Substitutions in a minibinder against a SET domain-containing protein

The target was a SET domain-containing protein from Hyphomicrobiales.

Target sequence: MSRAKVSVRKSKKHGRGLFADEHIPKGTAVIHYAGQKISKKEGARRARFYDSIGYCPLFNFNEKYDIDALVGGNESIYINHSKRPNMAAYALRSTISFETLRDIKPDEELLFDYGFKPERPKKFT

Starting binder sequence: QNLSKKQLREIQKEYVASMKKGKIDKSLVSSFEKSFTKAIEEGKDDDDIKEILAVAQFQQYMQIGEIPEDEFLALAKKLMSRFN

Here is the predicted structure of the unmutated complex.
Amino acid sequence: MSRAKVSVRKSKKHGRGLFADEHIPKGTAVIHYAGQKISKKEGARRARFYDSIGYCPLFNFNEKYDIDALVGGNESIYINHSKRPNMAAYALRSTISFETLRDIKPDEELLFDYGFKPERPKKFT
Amino acid sequence: QNLSKKQLREIQKEYVASMKKGKIDKSLVSSFEKSFTKAIEEGKDDDDIKEILAVAQFQQYMQIGEIPEDEFLALAKKLMSRFN
């Protein structure tokens, strides 16, 4: 569930995107990457399918598990890629949380860097 | 992208033919046909219709049936690319 008002809309980057419906302060945990937790072996198998259709709802959770958002997922799957992101992903104990890197204006598209590995909070390192 | 209803029905027919050839459960074939046709008739945008196809293909992939995997994946890629 999102911690801020967001909505799925048409994106300038073809298809759907996730957008802020209100101002969202920097450091807000907006949404988590919901889905089925699966082994890396099963993730690799599903990746063959997802690669074929150009749609990849798999998120690298940790060294043992992926999360597949096609099963029991939420709107986080609509967060598009950018090399200039306004969101970061953080690995929590049981989930991936997306947090704003700066203040987000209403109607701004939420974006994260798909190649960015989730960071743990400093107190866990 | 703005696929015509004719183009969408061609995608539907090609996928349904593949499901039948692979002897996929008739109820799954019927369910897909109903959902896809309804989406076309309701004028859903291409992204919504694409998602219906992606979900149907995922469900079939998890229970792939008698279709060779490489053949299934090649068709999935072909059909999904029509929405680009």
């Amino acid at each position: 569930m999102s911690r801020a008002k967001v909505s799925v809309r048409k994106s300038k980057k073809h298809g759907r995107g996730l957008f802020a419906d209100e101002h969202i302060p920097k450091g807000t945990a907006v949404i988590h990457y919901a889905g089925q937790k699966i082994s890396k072996k099963e993730g690799a198998r599903r990746a063959r399918f997802y690669d074929s259709i150009g749609y990849c709802p798999l998120f690298n959770f940790n060294e043992k598990y992926d999360i597949d958002a096609l099963v029991g997922g939420n709107e986080s799957i609509y967060i598009n890629h950018s090399k200039r992101p306004n969101m970061a992903a953080y690995a929590l104990r049981s989930t991936i949380s997306f947090e704003t890197l700066r203040d987000i204006k209403p109607d701004e598209e939420l974006l994260f860097d798909y190649g960015f590995k989730p960071e743990r909070p400093k107190k866990f390192t | 992208q703005n696929l015509s209803k004719k183009q969408l029905r061609e995608i539907q027919k090609e996928y349904v033919a593949s499901m039948k050839k692979g002897k996929i459960d008739k109820s799954l074939v019927s369910s897909f046909e109903k959902s896809f046709t309804k989406a076309i008739e309701e004028g859903k945008d291409d992204d919504d219709i694409k998602e219906i196809l992606a979900v149907a293909q995922f469900q079939q992939y998890m229970q792939i049936g008698e279709i060779p995997e490489d053949e299934f994946l090649a068709l999935a890629k072909k059909l999904m690319s029509r929405f680009n």

All the structures and outcomes below came from a structural model, so they are plausible predictions that no experiment has checked.

1. The first round combined E69L and L73D in helix 4 of the binder. E69 had formed a salt bridge with target R48, and L73 had rested against target F49 and S52. The pair came out far behind the starting design in the prediction. The model could no longer place the binder reliably. Removing a charge pair and putting a carboxylate beside an aromatic ring could each have been costly.

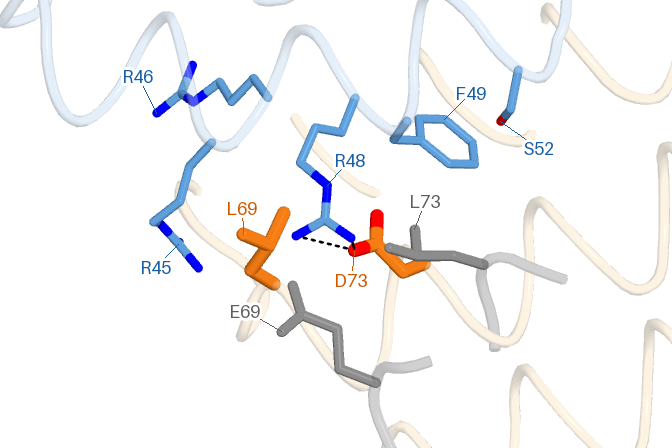
E69L and L73D near target R48, F49 and S52, with old side chains in gray, new ones in orange and target residues in blue. Dashes in these pictures mark polar contacts in a single prediction; a bond that most other predictions lack is treated as absent in the text.

2. D47Y changed a helix 3 residue that had lain against target R16. This was a better predicted binder and became the current lead. The tyrosine kept R16 and also reached target G15 and Y78, probably because its broad ring covered surface that a short aspartate could not.

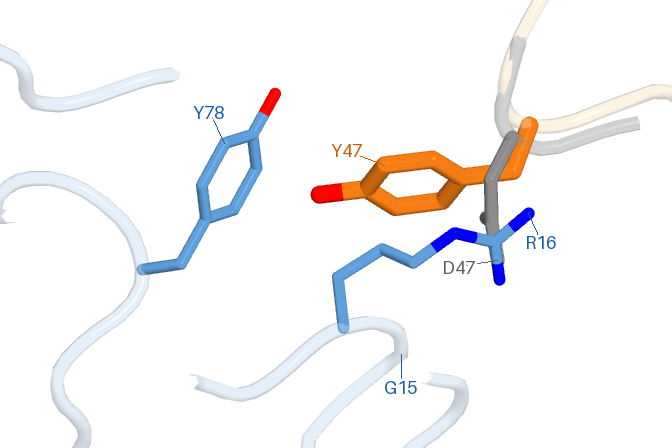
D47Y with target G15, R16 and Y78.

3. Y47F was paired with Y61A, also in helix 3. Y47 had touched target G15, R16 and Y78, while Y61 had hydrogen-bonded to the backbone of target R45 and leaned on R45 and F49. By the score, the result was far inferior to the current lead. No dependable binding arrangement emerged. Losing a whole ring at 61 seemed the likelier cause, though the two substitutions were not separated.

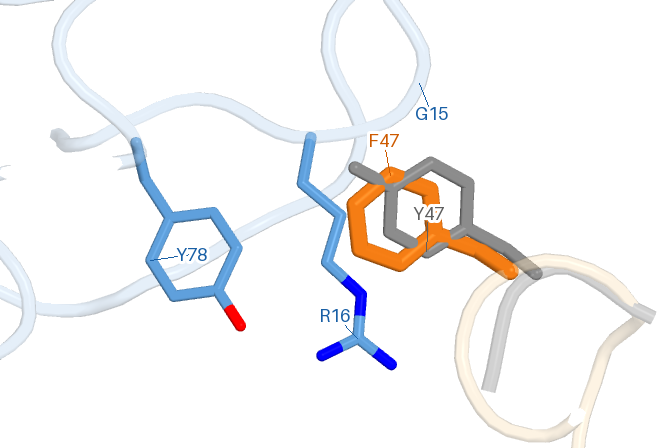
Y47F with target G15, R16 and Y78.

4. E69D shortened the binder's salt-bridge partner for target R48 by one methylene. That alone was expected to hurt badly, and the binder's position became uncertain. Since the charge was unchanged, the site apparently needed the reach of glutamate as well.

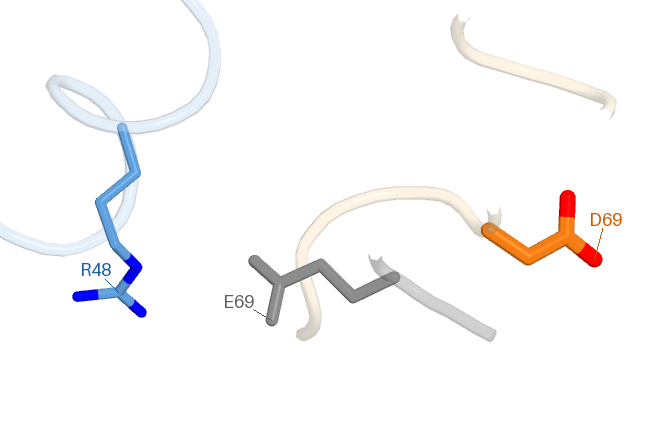
E69D with target R48.

5. Y47T put a small, branched side chain in place of the ring lying on target G15, R16 and Y78. It came out behind in the prediction. Threonine retained only R16, and a salt bridge gained between binder D45 and target K10 did not compensate. This supported the idea that coverage mattered at 47.

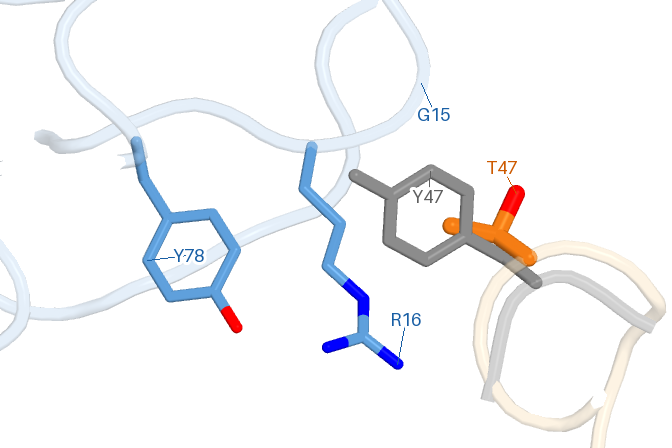
Y47T with target G15, R16 and Y78.

6. A54V and V55K altered neighbors in helix 3. A54 had only grazed target F49 and I53, and V55 had grazed target L70. The double substitution was superior by the score and was carried forward as the current lead. V54 settled against target I53, Y55 and L70, whereas K55 remained marginal. Better filling of that hydrophobic patch was the likely reason, although valine was not tested alone.

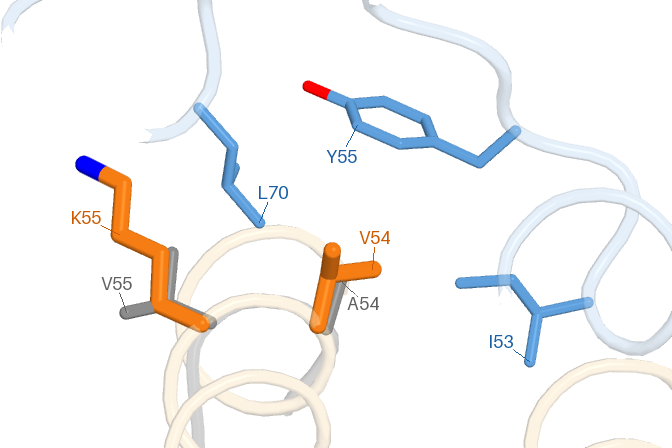
A54V and V55K with target I53, Y55 and L70.

7. S35E fell in helix 2, where the serine had no persistent contact with the target. The prediction hardly moved, and the current lead stayed. The glutamate found no partner either, as would suit a position outside the interface.

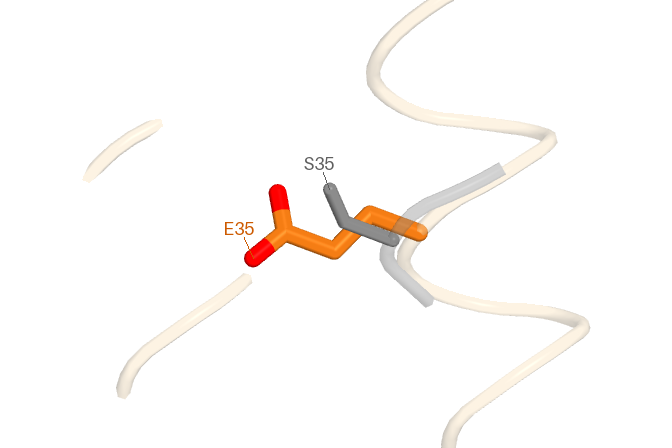
S35E, with no target residue near enough to draw.

8. Y61Q and E69K replaced the binder's ring on target R45 and F49 and its acid paired with target R48. The variant was a far poorer predicted binder. Q61 only brushed R45, K69 made no lasting contact, and binder K77 left target S52. Glutamine presumably could not reproduce the flat aromatic surface, and lysine offered R48 a like charge.

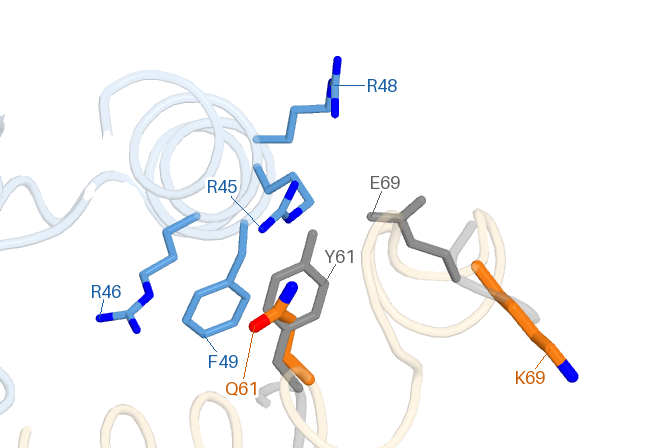
Y61Q and E69K with target R45, R46, R48 and F49.

9. G22N, at a helix 1 position that had not engaged the target, came with Y61F, which removed the hydroxyl from the tyrosine bonded to the target R45 backbone. The design scored about level with the current lead and was not kept. N22 stayed clear of the target, while F61 lay against target R45, R46 and F49 without the hydrogen bond. Taken with rounds 3 and 8, this suggested that the ring mattered more than the hydroxyl.

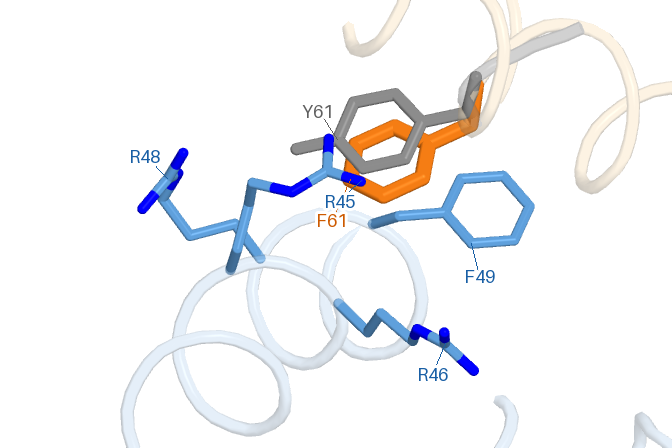
Y61F with target R45, R46, R48 and F49.

10. E69Y and L73Q returned to helix 4, where E69 had paired with target R48 and L73 was by then touching target R48, F49 and S52. Together they were expected to hurt severely. Y69 merely skimmed F49, and Q73 hydrogen-bonded to S52 but gave up R48 and F49. One new polar bond seemed a poor exchange for the salt bridge and the leucine's packing.

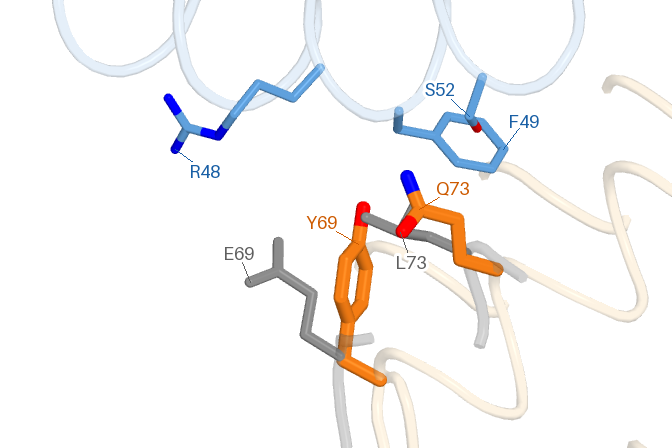
E69Y and L73Q with target R48, F49 and S52.

11. E69W and D70Y made two helix 4 acids aromatic. E69 had bridged to target R48, while D70, another R48 partner in the starting design, had no stable contact in the current lead. The prediction put this variant behind. W69 lay against R48, and Y70 remained unengaged. Tryptophan can pack well with arginine, which may explain why the loss was milder than in earlier rounds involving 69.

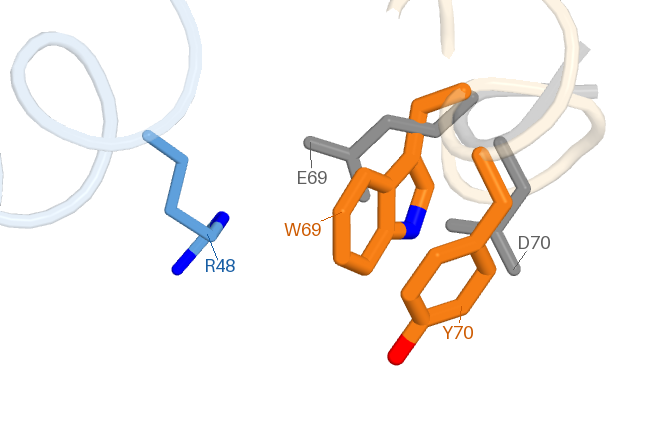
E69W and D70Y with target R48.

12. V54A and M62Q both lay in helix 3. V54 had contacted target I53, Y55 and L70, and M62 had contacted target R45 and R46. This was a poorer predicted binder. A54 touched target Y50 and Y55, and Q62 disengaged. Binder Y47, K50 and E51 gained contacts with target Y55, but binder F58 lost target L70, Y47 lost target G15, and Y61 lost its backbone hydrogen bond. Removing nonpolar surface at two sites probably let the helix sit differently.

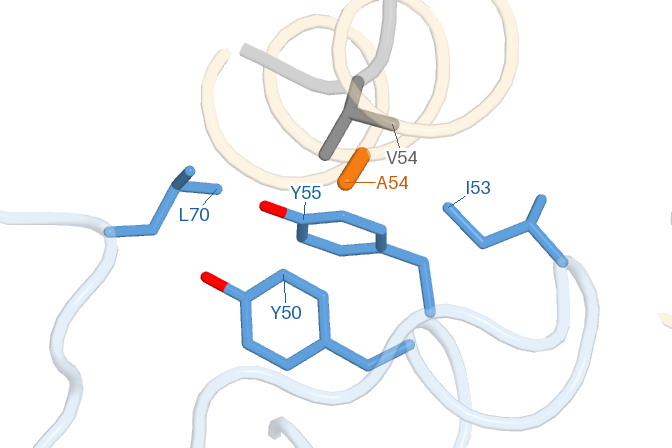
V54A with target Y50, I53, Y55 and L70.

13. K55Q removed the charge from a binder residue at the fringe of target L70. The score was essentially unchanged, so K55 stayed. Glutamine made fuller contact with L70 to no evident benefit. The positive charge therefore looked dispensable, which pointed further toward V54 as the source of the gain in round 6.

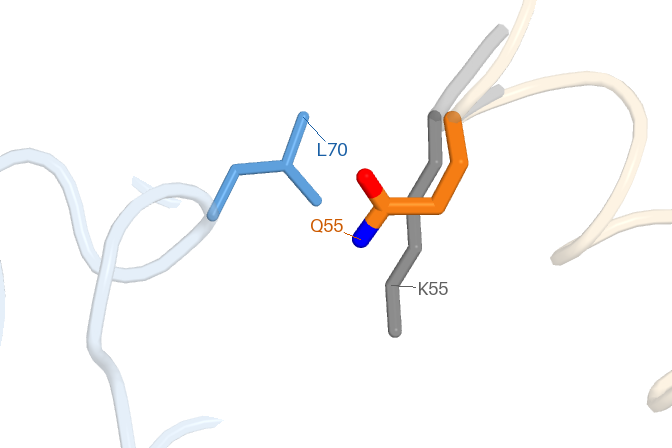
K55Q with target L70.

14. F58K replaced the helix 3 ring nestled among target R46, F49, Y50, L70 and V71. It came out far behind in the prediction. Lysine kept four of those neighbors and even formed a salt bridge with target D68, but it lost V71 and brought its charge close to R46. Binder V54 also lost target L70. A thin, charged chain was probably ill suited to this largely hydrophobic pocket.

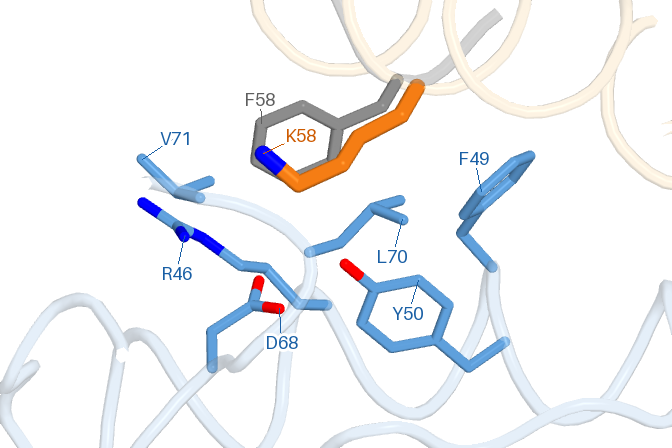
F58K with target R46, F49, Y50, D68, L70 and V71.

15. Y15L in helix 1 and L75F in helix 4 changed two binder residues with no sustained target contact. The pair was expected to help, and this design became the current lead. Neither new side chain engaged the target, so the contacts did not explain the gain. An effect on the binder's own packing was possible.

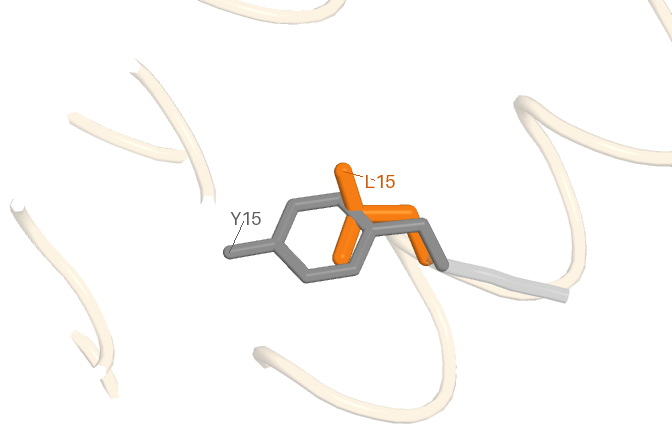
Y15L, with no target residue near enough to draw.

16. K50M changed a helix 3 lysine that had no regular partner on the target. The variant was far inferior by the score. Methionine found no partner either, yet helix 4 suffered: E69 lost its bridge to target R48, L73 left R48, and F72 left target F49. Binder I67 and M80 picked up target F49 and Y55, respectively. Why the substitution acted at such a distance was unclear.

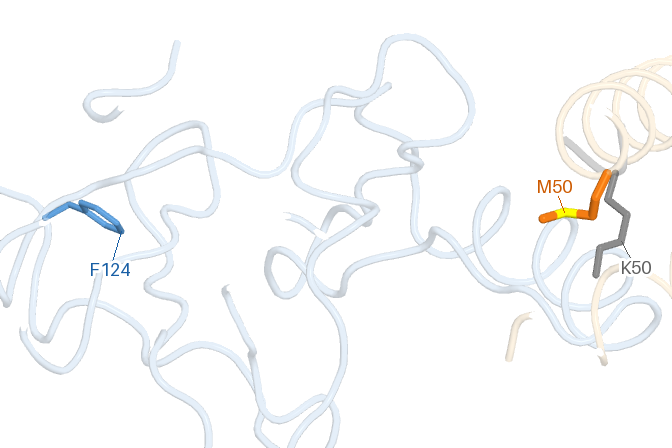
K50M with target F124.

17. A76L and M80Q lay further along helix 4. A76 had lightly touched target F49, S52 and I53, and M80 had rested on I53. The result was a much poorer predicted binder. L76 contacted I53, Q80 came away, and the binder shifted on the target. Despite new contacts from binder P68 and L73, the E69 salt bridge broke, and binder E51 and V54 lost packing with target Y78 and Y55, respectively. Leucine may have been too bulky for such a close approach, or glutamine too polar for I53.

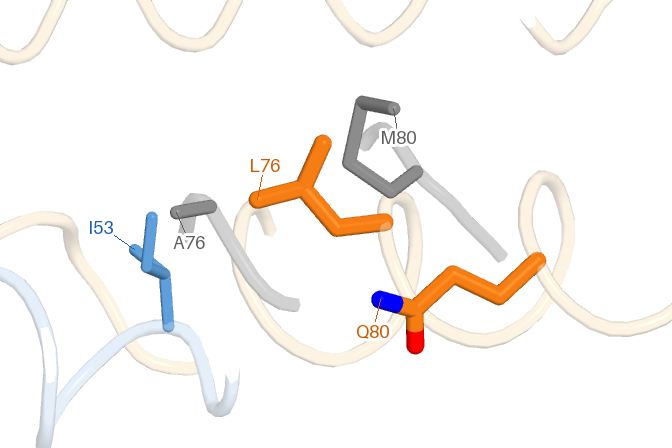
A76L and M80Q with target I53, the old binder laid onto the new pose.

18. Y47F was tried again, now with V54F. Y47 had covered target G15, R16 and Y78, and V54 had met target I53, Y55 and L70. The combination came out behind in the prediction. F47 kept the same neighbors and F54 added target F49 and Y50, but binder E51 no longer packed against Y78. The larger ring at 54 may have crowded the interface, though the missing hydroxyl at 47 could also have contributed.

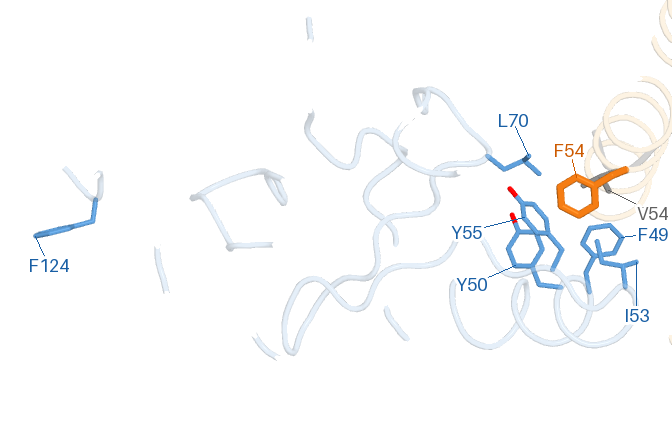
V54F with target F49, Y50, I53, Y55 and L70.

19. M62Y and L73W introduced large rings where binder M62 had touched target R46 and binder L73 had touched target R48, F49 and S52. They were expected to hurt greatly. Y62 scarcely reached R46, and W73 lost S52. Binder E51 gained target Y55 and F124, but Y61 lost its hydrogen bond and target F49, and the E69 salt bridge disappeared. The added bulk probably displaced established contacts.

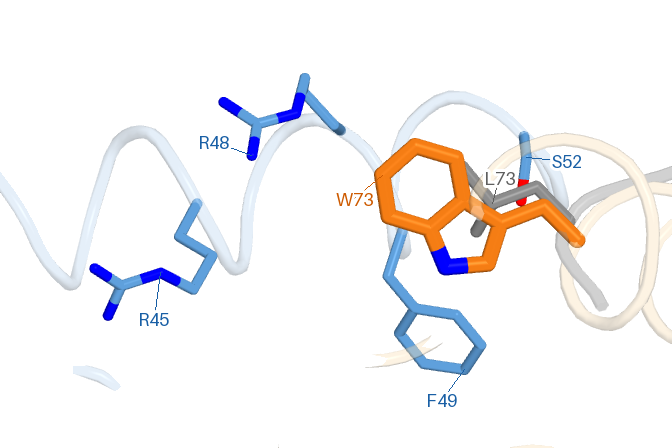
L73W with target R45, R48, F49 and S52.

The best design overall was the one from round 15. It carried Y15L, D47Y, A54V, V55K and L75F, had a confidently modelled interface, and came out far ahead of the starting design in the prediction.

Final binder sequence: QNLSKKQLREIQKELVASMKKGKIDKSLVSSFEKSFTKAIEEGKDDYDIKEILVKAQFQQYMQIGEIPEDEFLAFAKKLMSRFN

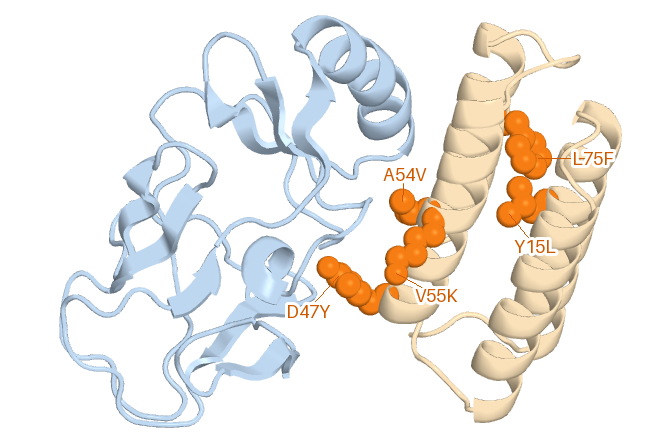
The final complex, with the target in pale blue, the binder in pale orange and side chains that differ from the start as orange spheres.

For this target, the predictions favored a nonpolar center on binder helices 3 and 4. That meant phenylalanine at 58 among target F49, Y50, L70 and V71, an aromatic ring at 61 against target R45 and F49, and a modest hydrophobe such as valine at 54 against target I53, Y55 and L70. Binder M62, A76, L73 and M80 looked worth retaining, although they were only changed in paired substitutions.

Around that center, the model preferred tyrosine at binder position 47 across target G15, R16 and Y78, and glutamate at 69 to reach target R48. Every variant that replaced E69 fell behind, even the one with aspartate. Binder D45 and D48 also paired with target R16, and binder E51 hydrogen-bonded to target Y78, but these were never substituted.

The predictions argued against putting lysine in the pocket at 58, trading nonpolar packing for polar side chains, and adding large rings at 54, 62 or 73. Binder positions 22, 35 and 55 tolerated the changes tried, but the results at 15, 75 and 50 showed that residues without steady target contacts could still move the prediction in either direction.